User: The target is a cyanobacterial protein of the thioesterase superfamily, possibly a single domain of it, and the binder is a nanobody.

Target sequence: MSAIVYSEDREVQPQHCDVQNHLNNVVYVQWIQEIAIAAYRSKGYTREFDEKNQIIWFVRRHEVDYLAPAFVGDMIRLTTWVERGTLSTFFRQVEFMRVSDQKMMCRSLTEWCYFDANRNRPTKIPNEIKDVFLPDD

Starting nanobody: QVQLVETGGGLVQAGGSLRLSCATSGFTSRIYTMGWYRQAPGKERELVASIFFDGITNYADSVKGRFTISRDNAKNTISLEMNSLKPDDTAVYYCNIRLLGSGGKQNWGQGTQVTVSS

Predicted starting complex, target first:
């Protein structure tokens, strides 16, 4: 079974840009988290589901490579998938590609830790969730 | 080794049609993006058409309505149907793919010449 790959297109707007008129590096990080959550939600893991089941995810680390500046009016394809995992952590890729010329604008790897609210520490990702998001060998 | 082989180029009269094909092989990862680029003498390589993994296509303004990109997953091929060709379409055409999990690495074919005579 192939990896679950999720994507959204977003247009760079003036409010997204820094004083140099480039898509703001902080907005990239905001979008990294938003698309990760959207991908997770797209498989039925709603906020209500997570609350009922006491599921908490938190970000331990973002690694972000800013490869080229994006400008107002650029349409950016955000694409995300879980590349690999450990017992308690998904390593999620997000890539930002300008649609018009397929130029890679930004690439990231984010460590999302599965957290058991009752134990206040990272814990094993349930197999059901792993089977949905981790790529087949 | 990832291999991309373009075929279908040649000489054609203005107003004519050509179909380019790209055979891809040498990988097990899922193709994440694929596209056709072209480069005319003295110009930079430019995107002509692309397909994303979910089937969404994109075309350069200069070819919209005349060119059609398609894929055949069973044969691991991508094609570019080129209609209503103009002398300005004269270029070397390159197939390009990116594989899932490659960090955005582009894989290029060697190119096929398309020449449109007036």
């Amino acid at each position: 079974m192939s990896a679950i790959v999720y994507s959204e297109d977003r247009e760079v707007q003036p409010q997204h840009c820094d004083v140099q008129n480039h898509l703001n590096n902080v907005v990239y990080v905001q979008w990294i988290q938003e698309i990760a959550i959207a991908a997770y939600r797209s498989k039925g893991y709603t906020r209500e589901f997570d609350e009922k089941n006491q599921i908490i995810w938190f970000v331990r680390r973002h690694e972000v490579d800013y490869l080229a500046p994006a400008f107002v009016g650029d349409m950016i394809r955000l694409t995300t998938w879980v590349e690999r995992g450990t017992l308690s952590t998904f390593f999620r890729q997000v890539e930002f590609m300008r649609v018009s010329d397929q130029k890679m604008m930004c690439r990231s790897l984010t460590e999302w830790c599965y957290f058991d609210a009752n134990r206040n520490r990272p814990t094993k990702i349930p197999n059901e969730i792993k089977d949905v998001f981790l790529p087949d060998d | 080794q990832v291999q991309l082989v373009e075929t279908g180029g040649g000489l054609v009269q203005a107003g004519g049609s050509l179909r380019l094909s790209c055979a891809t092989s040498g990988f097990t990862s899922r193709i994440y993006t694929m596209g056709w680029y072209r480069q005319a003498p003295g110009k930079e390589r430019e995107l002509v058409a692309s397909i994303f993994f979910d089937g969404i296509t994109n075309y350069a303004d200069s070819v919209k309505g005349r060119f059609t990109i398609s894929r055949d997953n069973a044969k691991n091929t991508i094609s570019l149907e080129m209609n209503s060709l103009k002398p300005d379409d004269t270029a070397v055409y390159y197939c390009n793919i990116r594989l899932l999990g490659s960090g955005g690495k582009q894989n290029w074919g060697q190119g096929t010449q398309v020449t449109v005579s007036s």

Where does the nanobody sit?

Reply: It lies across a surface of strands and loops, against the target's V5, R77, T79, W81, M97 and V99, with hydrogen bonds to Q102. Numbering is sequential along each chain, with no antibody scheme. Every structure and binding effect described here is a computational prediction, not a measurement.

User: The nanobody's F53, in CDR2, rests on the target's V5, and G104, in CDR3, grazes the target's E95 and M104. Before I order F53L/G104L, is it predicted to hurt binding?

Reply: Yes, predicted binding suffers, and the variant has no reliable pose. Losing the ring or stiffening the loop could be responsible, but the two mutations can't be separated.

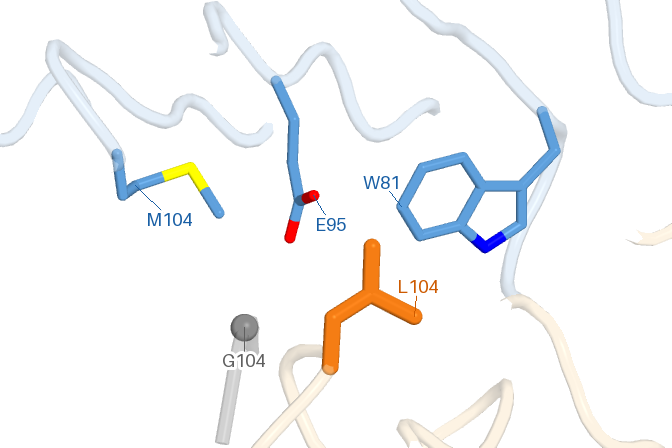
G104L near the target's W81, E95 and M104, with the old side chain gray, the new one orange and target residues blue. Only one of the repeated predictions is pictured each time, with dashes for its possible hydrogen bonds; the text counts only contacts that most of the models share.

User: N58, in CDR2, touches the target's V99 and hydrogen-bonds to its backbone. Categorise N58R/G104Y: is it expected to enhance affinity, reduce it or be neutral?

Reply: It is predicted to reduce affinity. The complex can't be placed with confidence. Arginine may be too long for that backbone bond, or tyrosine too bulky for the glycine's place.

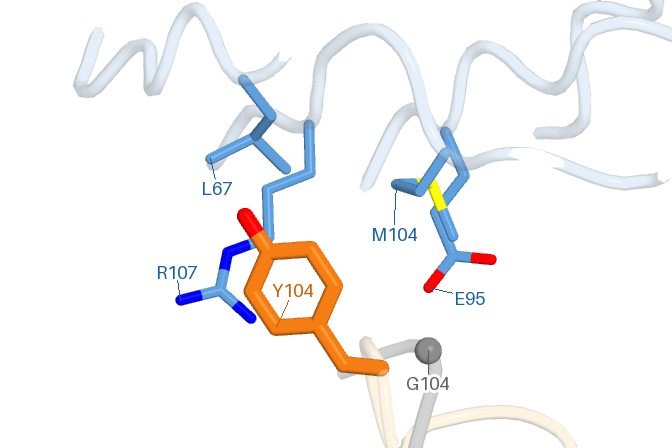
G104Y with the target's L67, E95, M104 and R107.

User: T33 in CDR1 and R98 in CDR3 both lean on the target's M97, and R98 bonds to the target's Q102 backbone. Is T33M/R98Y a predicted improvement or regression?

Reply: A regression in the model, again without a dependable pose. Both replacements add hydrophobic bulk, which might crowd the space around M97.

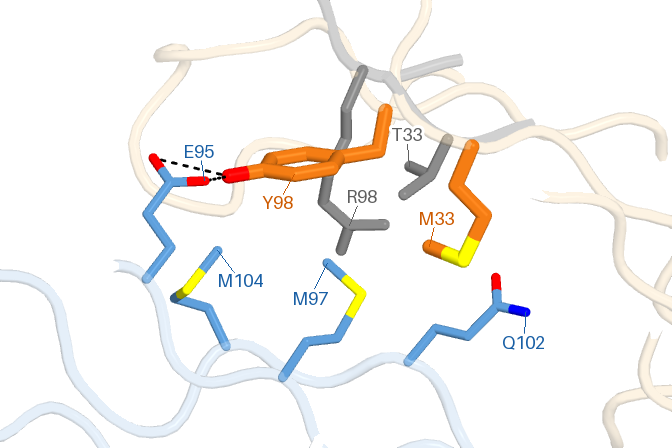
T33M/R98Y beside the target's E95, M97, Q102 and M104.

User: R98E/G104Q changes that same arginine and the lightly touching glycine. Should I expect it to hurt binding?

Reply: Yes, modelled binding is weaker and the pose is uncertain. Glutamate can't donate a side-chain hydrogen bond to a backbone carbonyl, and the target's E95 may repel it. Removing the glycine could equally be the cause. The starting nanobody remains the best design so far.

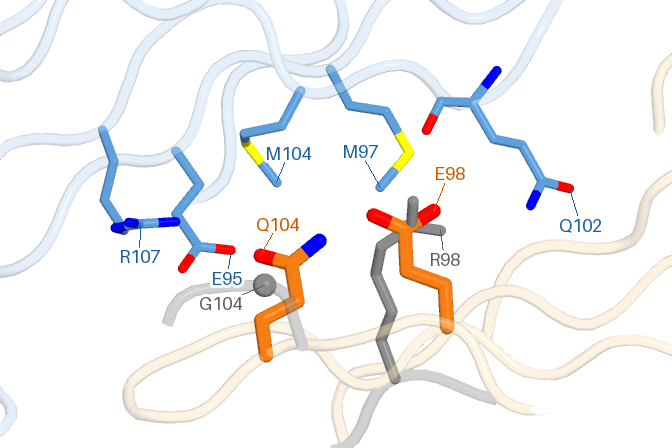
R98E/G104Q among the target's E95, M97, Q102, M104 and R107.

User: Y32, in CDR1, lies against the target's T79 and M97. How would you categorise the predicted effect of Y32L?

Reply: Strongly affinity-enhancing in the prediction, so this becomes the best design so far. L32 contacts the target's V5 and W81 instead, while the framework's Y37 loses its hydrogen bond to the target's Q102. A smaller, nonpolar side chain probably lets the loop settle more closely on this largely hydrophobic patch.

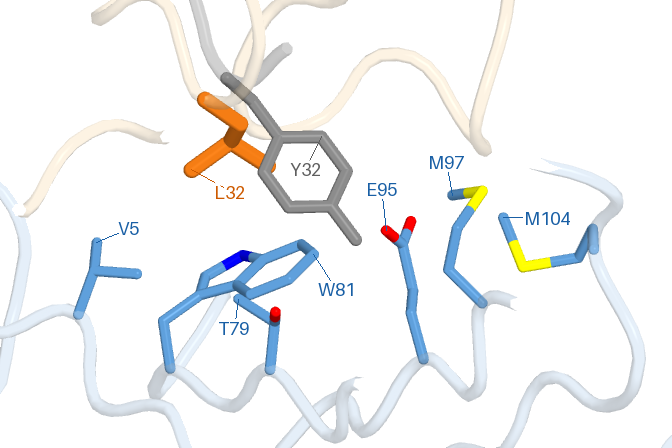
Y32L with the target's V5, T79, W81, E95, M97 and M104.

User: With L32 in place, R30 in CDR1 touches the target's V5, and D54 in CDR2 forms a salt bridge with the target's R77. Does R30P/D54W model as an improvement or a regression?

Reply: A large predicted regression, with no trustworthy pose. Tryptophan can't form the salt bridge, and proline restricts the CDR1 backbone. Either could account for it.

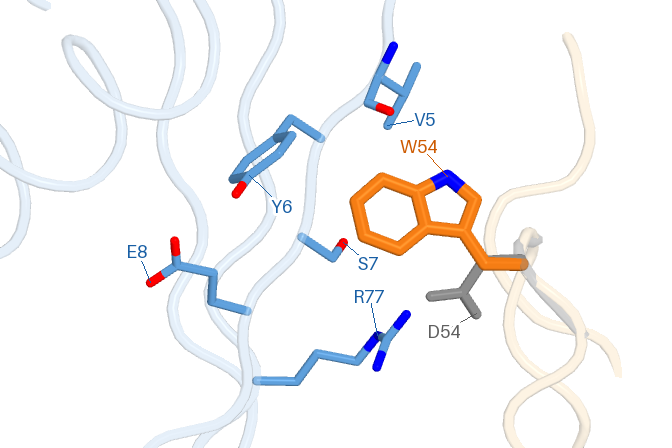
D54W, laid onto the earlier design's pose, near the target's V5, Y6, S7, E8 and R77.

User: L32 sits on the target's V5 and W81, while L99 in CDR3 has no lasting contact. Would L32Y/L99I be expected to harm binding?

Reply: Yes, predicted binding drops sharply, and no clear pose emerges. The restored tyrosine is the likelier cause, since replacing it alone helps so much, though I99 may contribute.

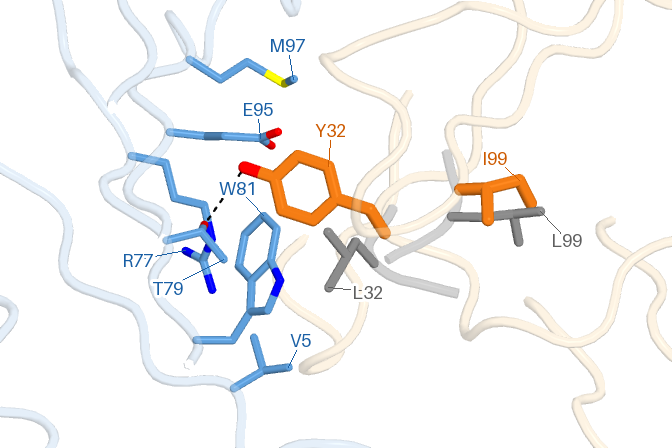
L32Y/L99I with the target's V5, R77, T79, W81, E95 and M97.

User: F52, in CDR2, lies along the target's R77, and L100, in CDR3, meets the target's V5 and W81. Which category does the prediction give F52L/L100F?

Reply: Strongly affinity-reducing, and the model finds no convincing pose. An aromatic face suits an arginine side chain, so losing F52 may be costly. A ring at 100 might also fit poorly.

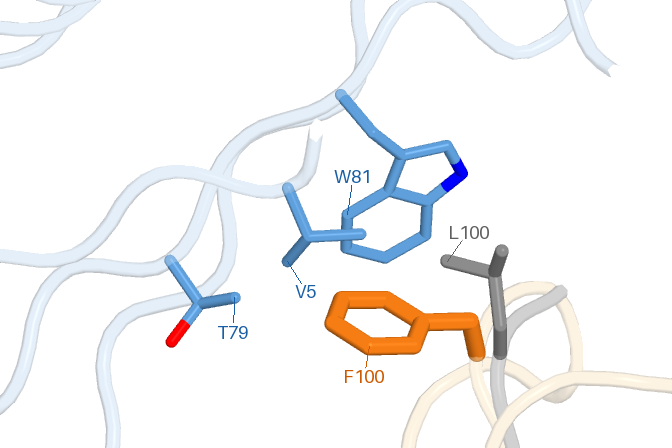
L100F, laid onto the earlier design's pose, beside the target's V5, T79 and W81.

User: S50, in CDR2, hydrogen-bonds to the target's Q102. Is S50D predicted to be a step forward or back?

Reply: A long step back in the prediction, leaving the pose unresolved. This mutation comes alone, so the loss belongs to it. Aspartate probably buries a charge where a small neutral hydroxyl fits, not far from the target's acidic D101.

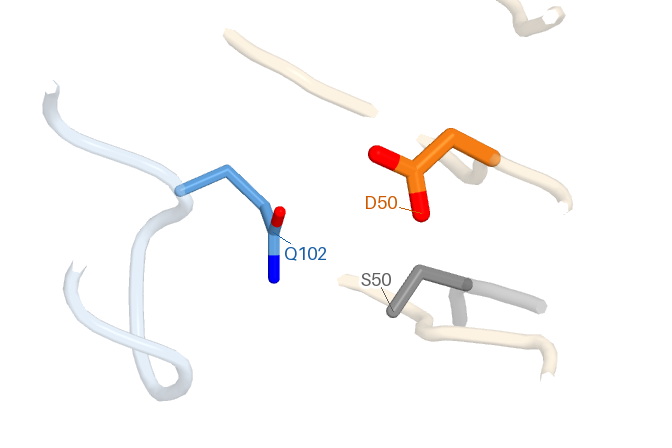
S50D next to the target's Q102.

User: F53 now touches the target's V5 and S7, and I56, also in CDR2, only brushes the target's R77. Before ordering F53Y/I56V, should I expect weaker binding?

Reply: No, predicted binding improves greatly, making this the best design so far. Y53 keeps both contacts and adds hydrogen bonds to the target's V5 and S7 backbones and the S7 side chain. V56 stays marginal, and L100 loses its contact with V5. The new hydroxyl, tying the ring to exposed polar groups, is the likely reason, although it isn't tested apart from I56V.

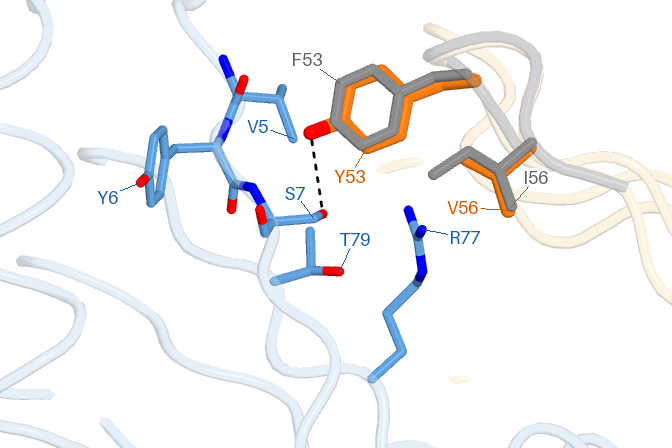
F53Y/I56V with the target's V5, Y6, S7, R77 and T79.

User: In this design R98 just rests on the target's M97, and L99 still has no steady partner. How does R98Q/L99F classify in the model?

Reply: As affinity-enhancing, and both mutations join the best design so far. Q98 hydrogen-bonds to the target's Q102 backbone, while F99 makes no consistent contact. L32 picks up the target's T79, Y37 bonds to the D101 backbone, and S50 nestles against Q102. The contacts from L32 to W81, Y53 to the S7 backbone and G103 to R107 disappear. A shorter, neutral donor may suit position 98, but F99 could also be reshaping the loop.

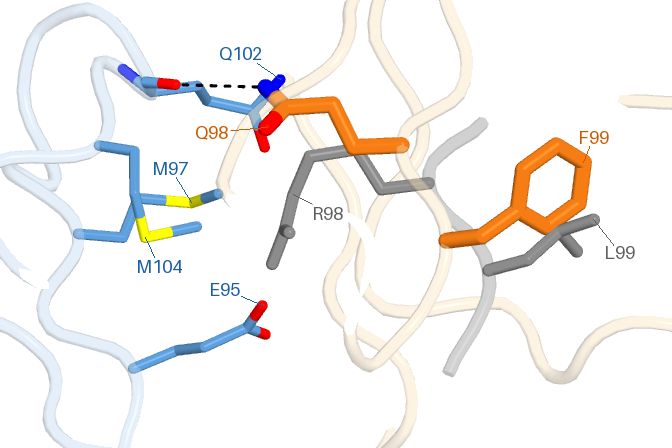
R98Q/L99F near the target's E95, M97, Q102 and M104.

User: The nanobody's S102, in CDR3, bonds through its backbone to the target's E95. Is S102R a predicted improvement or regression?

Reply: Neither; it is predicted to perform on par and isn't kept. R102 makes the same backbone bond and no salt bridge, which suggests the side chain matters little here.

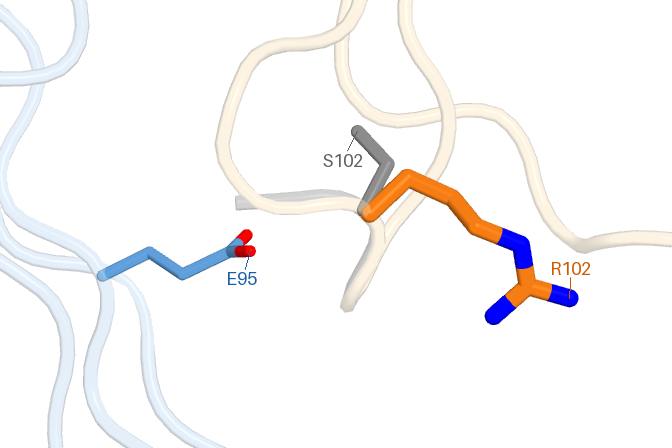
S102R beside the target's E95.

User: Y53 lies on and hydrogen-bonds to the target's V5 and S7, and L100 again touches V5 and W81. Is Y53L/L100F expected to hurt binding?

Reply: Yes, computed binding suffers badly. L53 keeps only the V5 contact, and F100 touches the same residues as leucine. L32 loses the target's T79, and the nanobody's G101 and S102 lose their backbone bonds to E95. Losing the tyrosine's bonds and displacing CDR3 are both plausible causes, and neither mutation is tested alone.

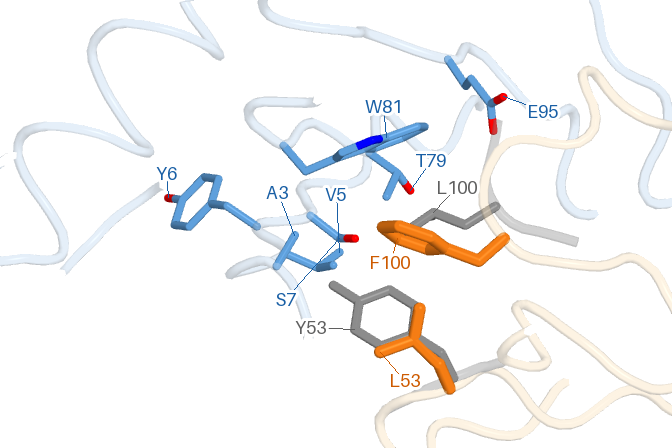
Y53L/L100F with the target's A3, V5, Y6, S7, T79, W81 and E95.

User: L32 now rests on the target's T79 and M97. Where does the prediction place L32F?

Reply: It is affinity-reducing in the model. F32 touches the same pair and F52 gains the target's M97, but T33 and S50 stop pressing against the target's Q102, and G101 loses its bond to E95. The ring probably pushes neighbouring contacts out of place. With the tyrosine results, this points to bulk as the problem rather than just a hydroxyl.

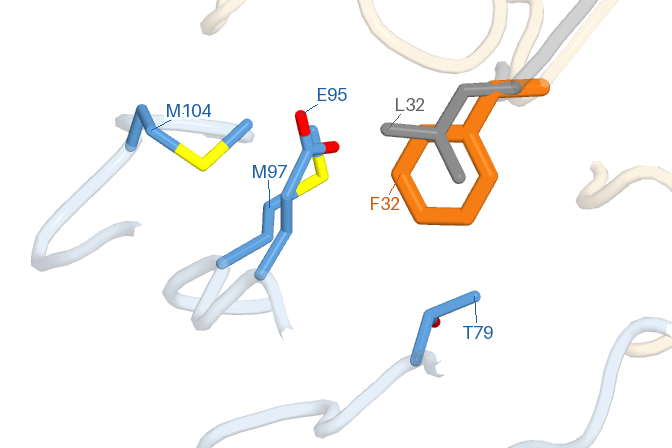
L32F against the target's T79, E95, M97 and M104.

User: G35, at the end of CDR1, hardly reaches the target's Q102. Is G35H predicted to be better or worse than the best design so far?

Reply: Far worse in the prediction. H35 does contact Q102, and Y53 regains its bond to the target's S7 backbone. However, T33 loses its contacts with M97 and Q102, including a hydrogen bond. Histidine seems to fill space that Q102 needs.

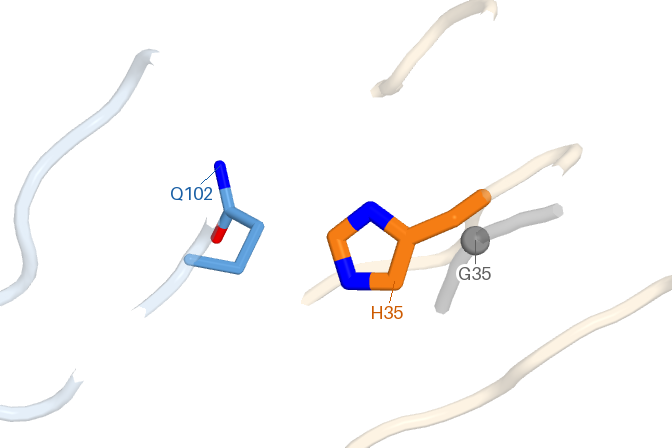
G35H next to the target's Q102.

User: Which design comes out best overall?

Reply: The one carrying Y32L/F53Y/I56V/R98Q/L99F. It is predicted to bind far better than the start, with a confidently modelled interface.

Final nanobody: QVQLVETGGGLVQAGGSLRLSCATSGFTSRILTMGWYRQAPGKERELVASIFYDGVTNYADSVKGRFTISRDNAKNTISLEMNSLKPDDTAVYYCNIQFLGSGGKQNWGQGTQVTVSS

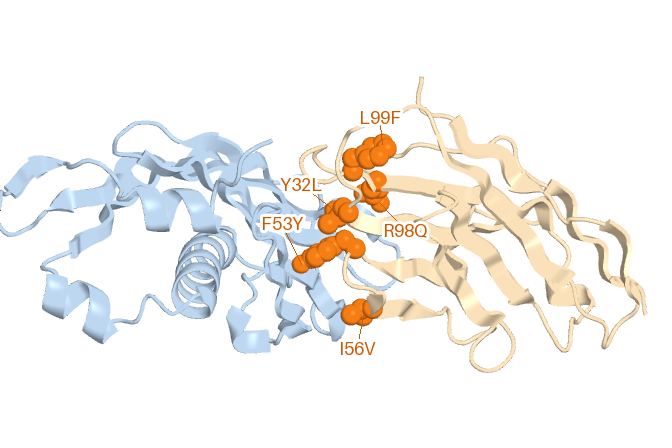
The whole final complex, with the target pale blue, the nanobody pale orange and side chains that differ from the start as orange spheres.

User: What does this target want from a binder?

Reply: The predictions favor moderately sized hydrophobic side chains on its strands: leucine at 32 against T79 and M97, and leucine at 100 against V5 and W81. They favor tyrosine at 53 to both cover and hydrogen-bond to V5 and S7. In the best model, F52 lies on the target's R77 and N58 bonds to its V99 backbone.

Around the target's Q102, they favor neutral polar partners, namely T33, Y37, S50 and Q98, with L47 alongside and G35 leaving room. The nanobody's residues 101 to 103 hold the target's E95 through their backbone, and arginine at 102 brings no predicted gain.

The clearest things to avoid are an aromatic ring at 32, aspartate at 50 and histidine at 35. Changes at 30, 33, 52, 54, 58, 100 and 104 also fare poorly in the predictions, but only in pairs, so those warnings are less certain.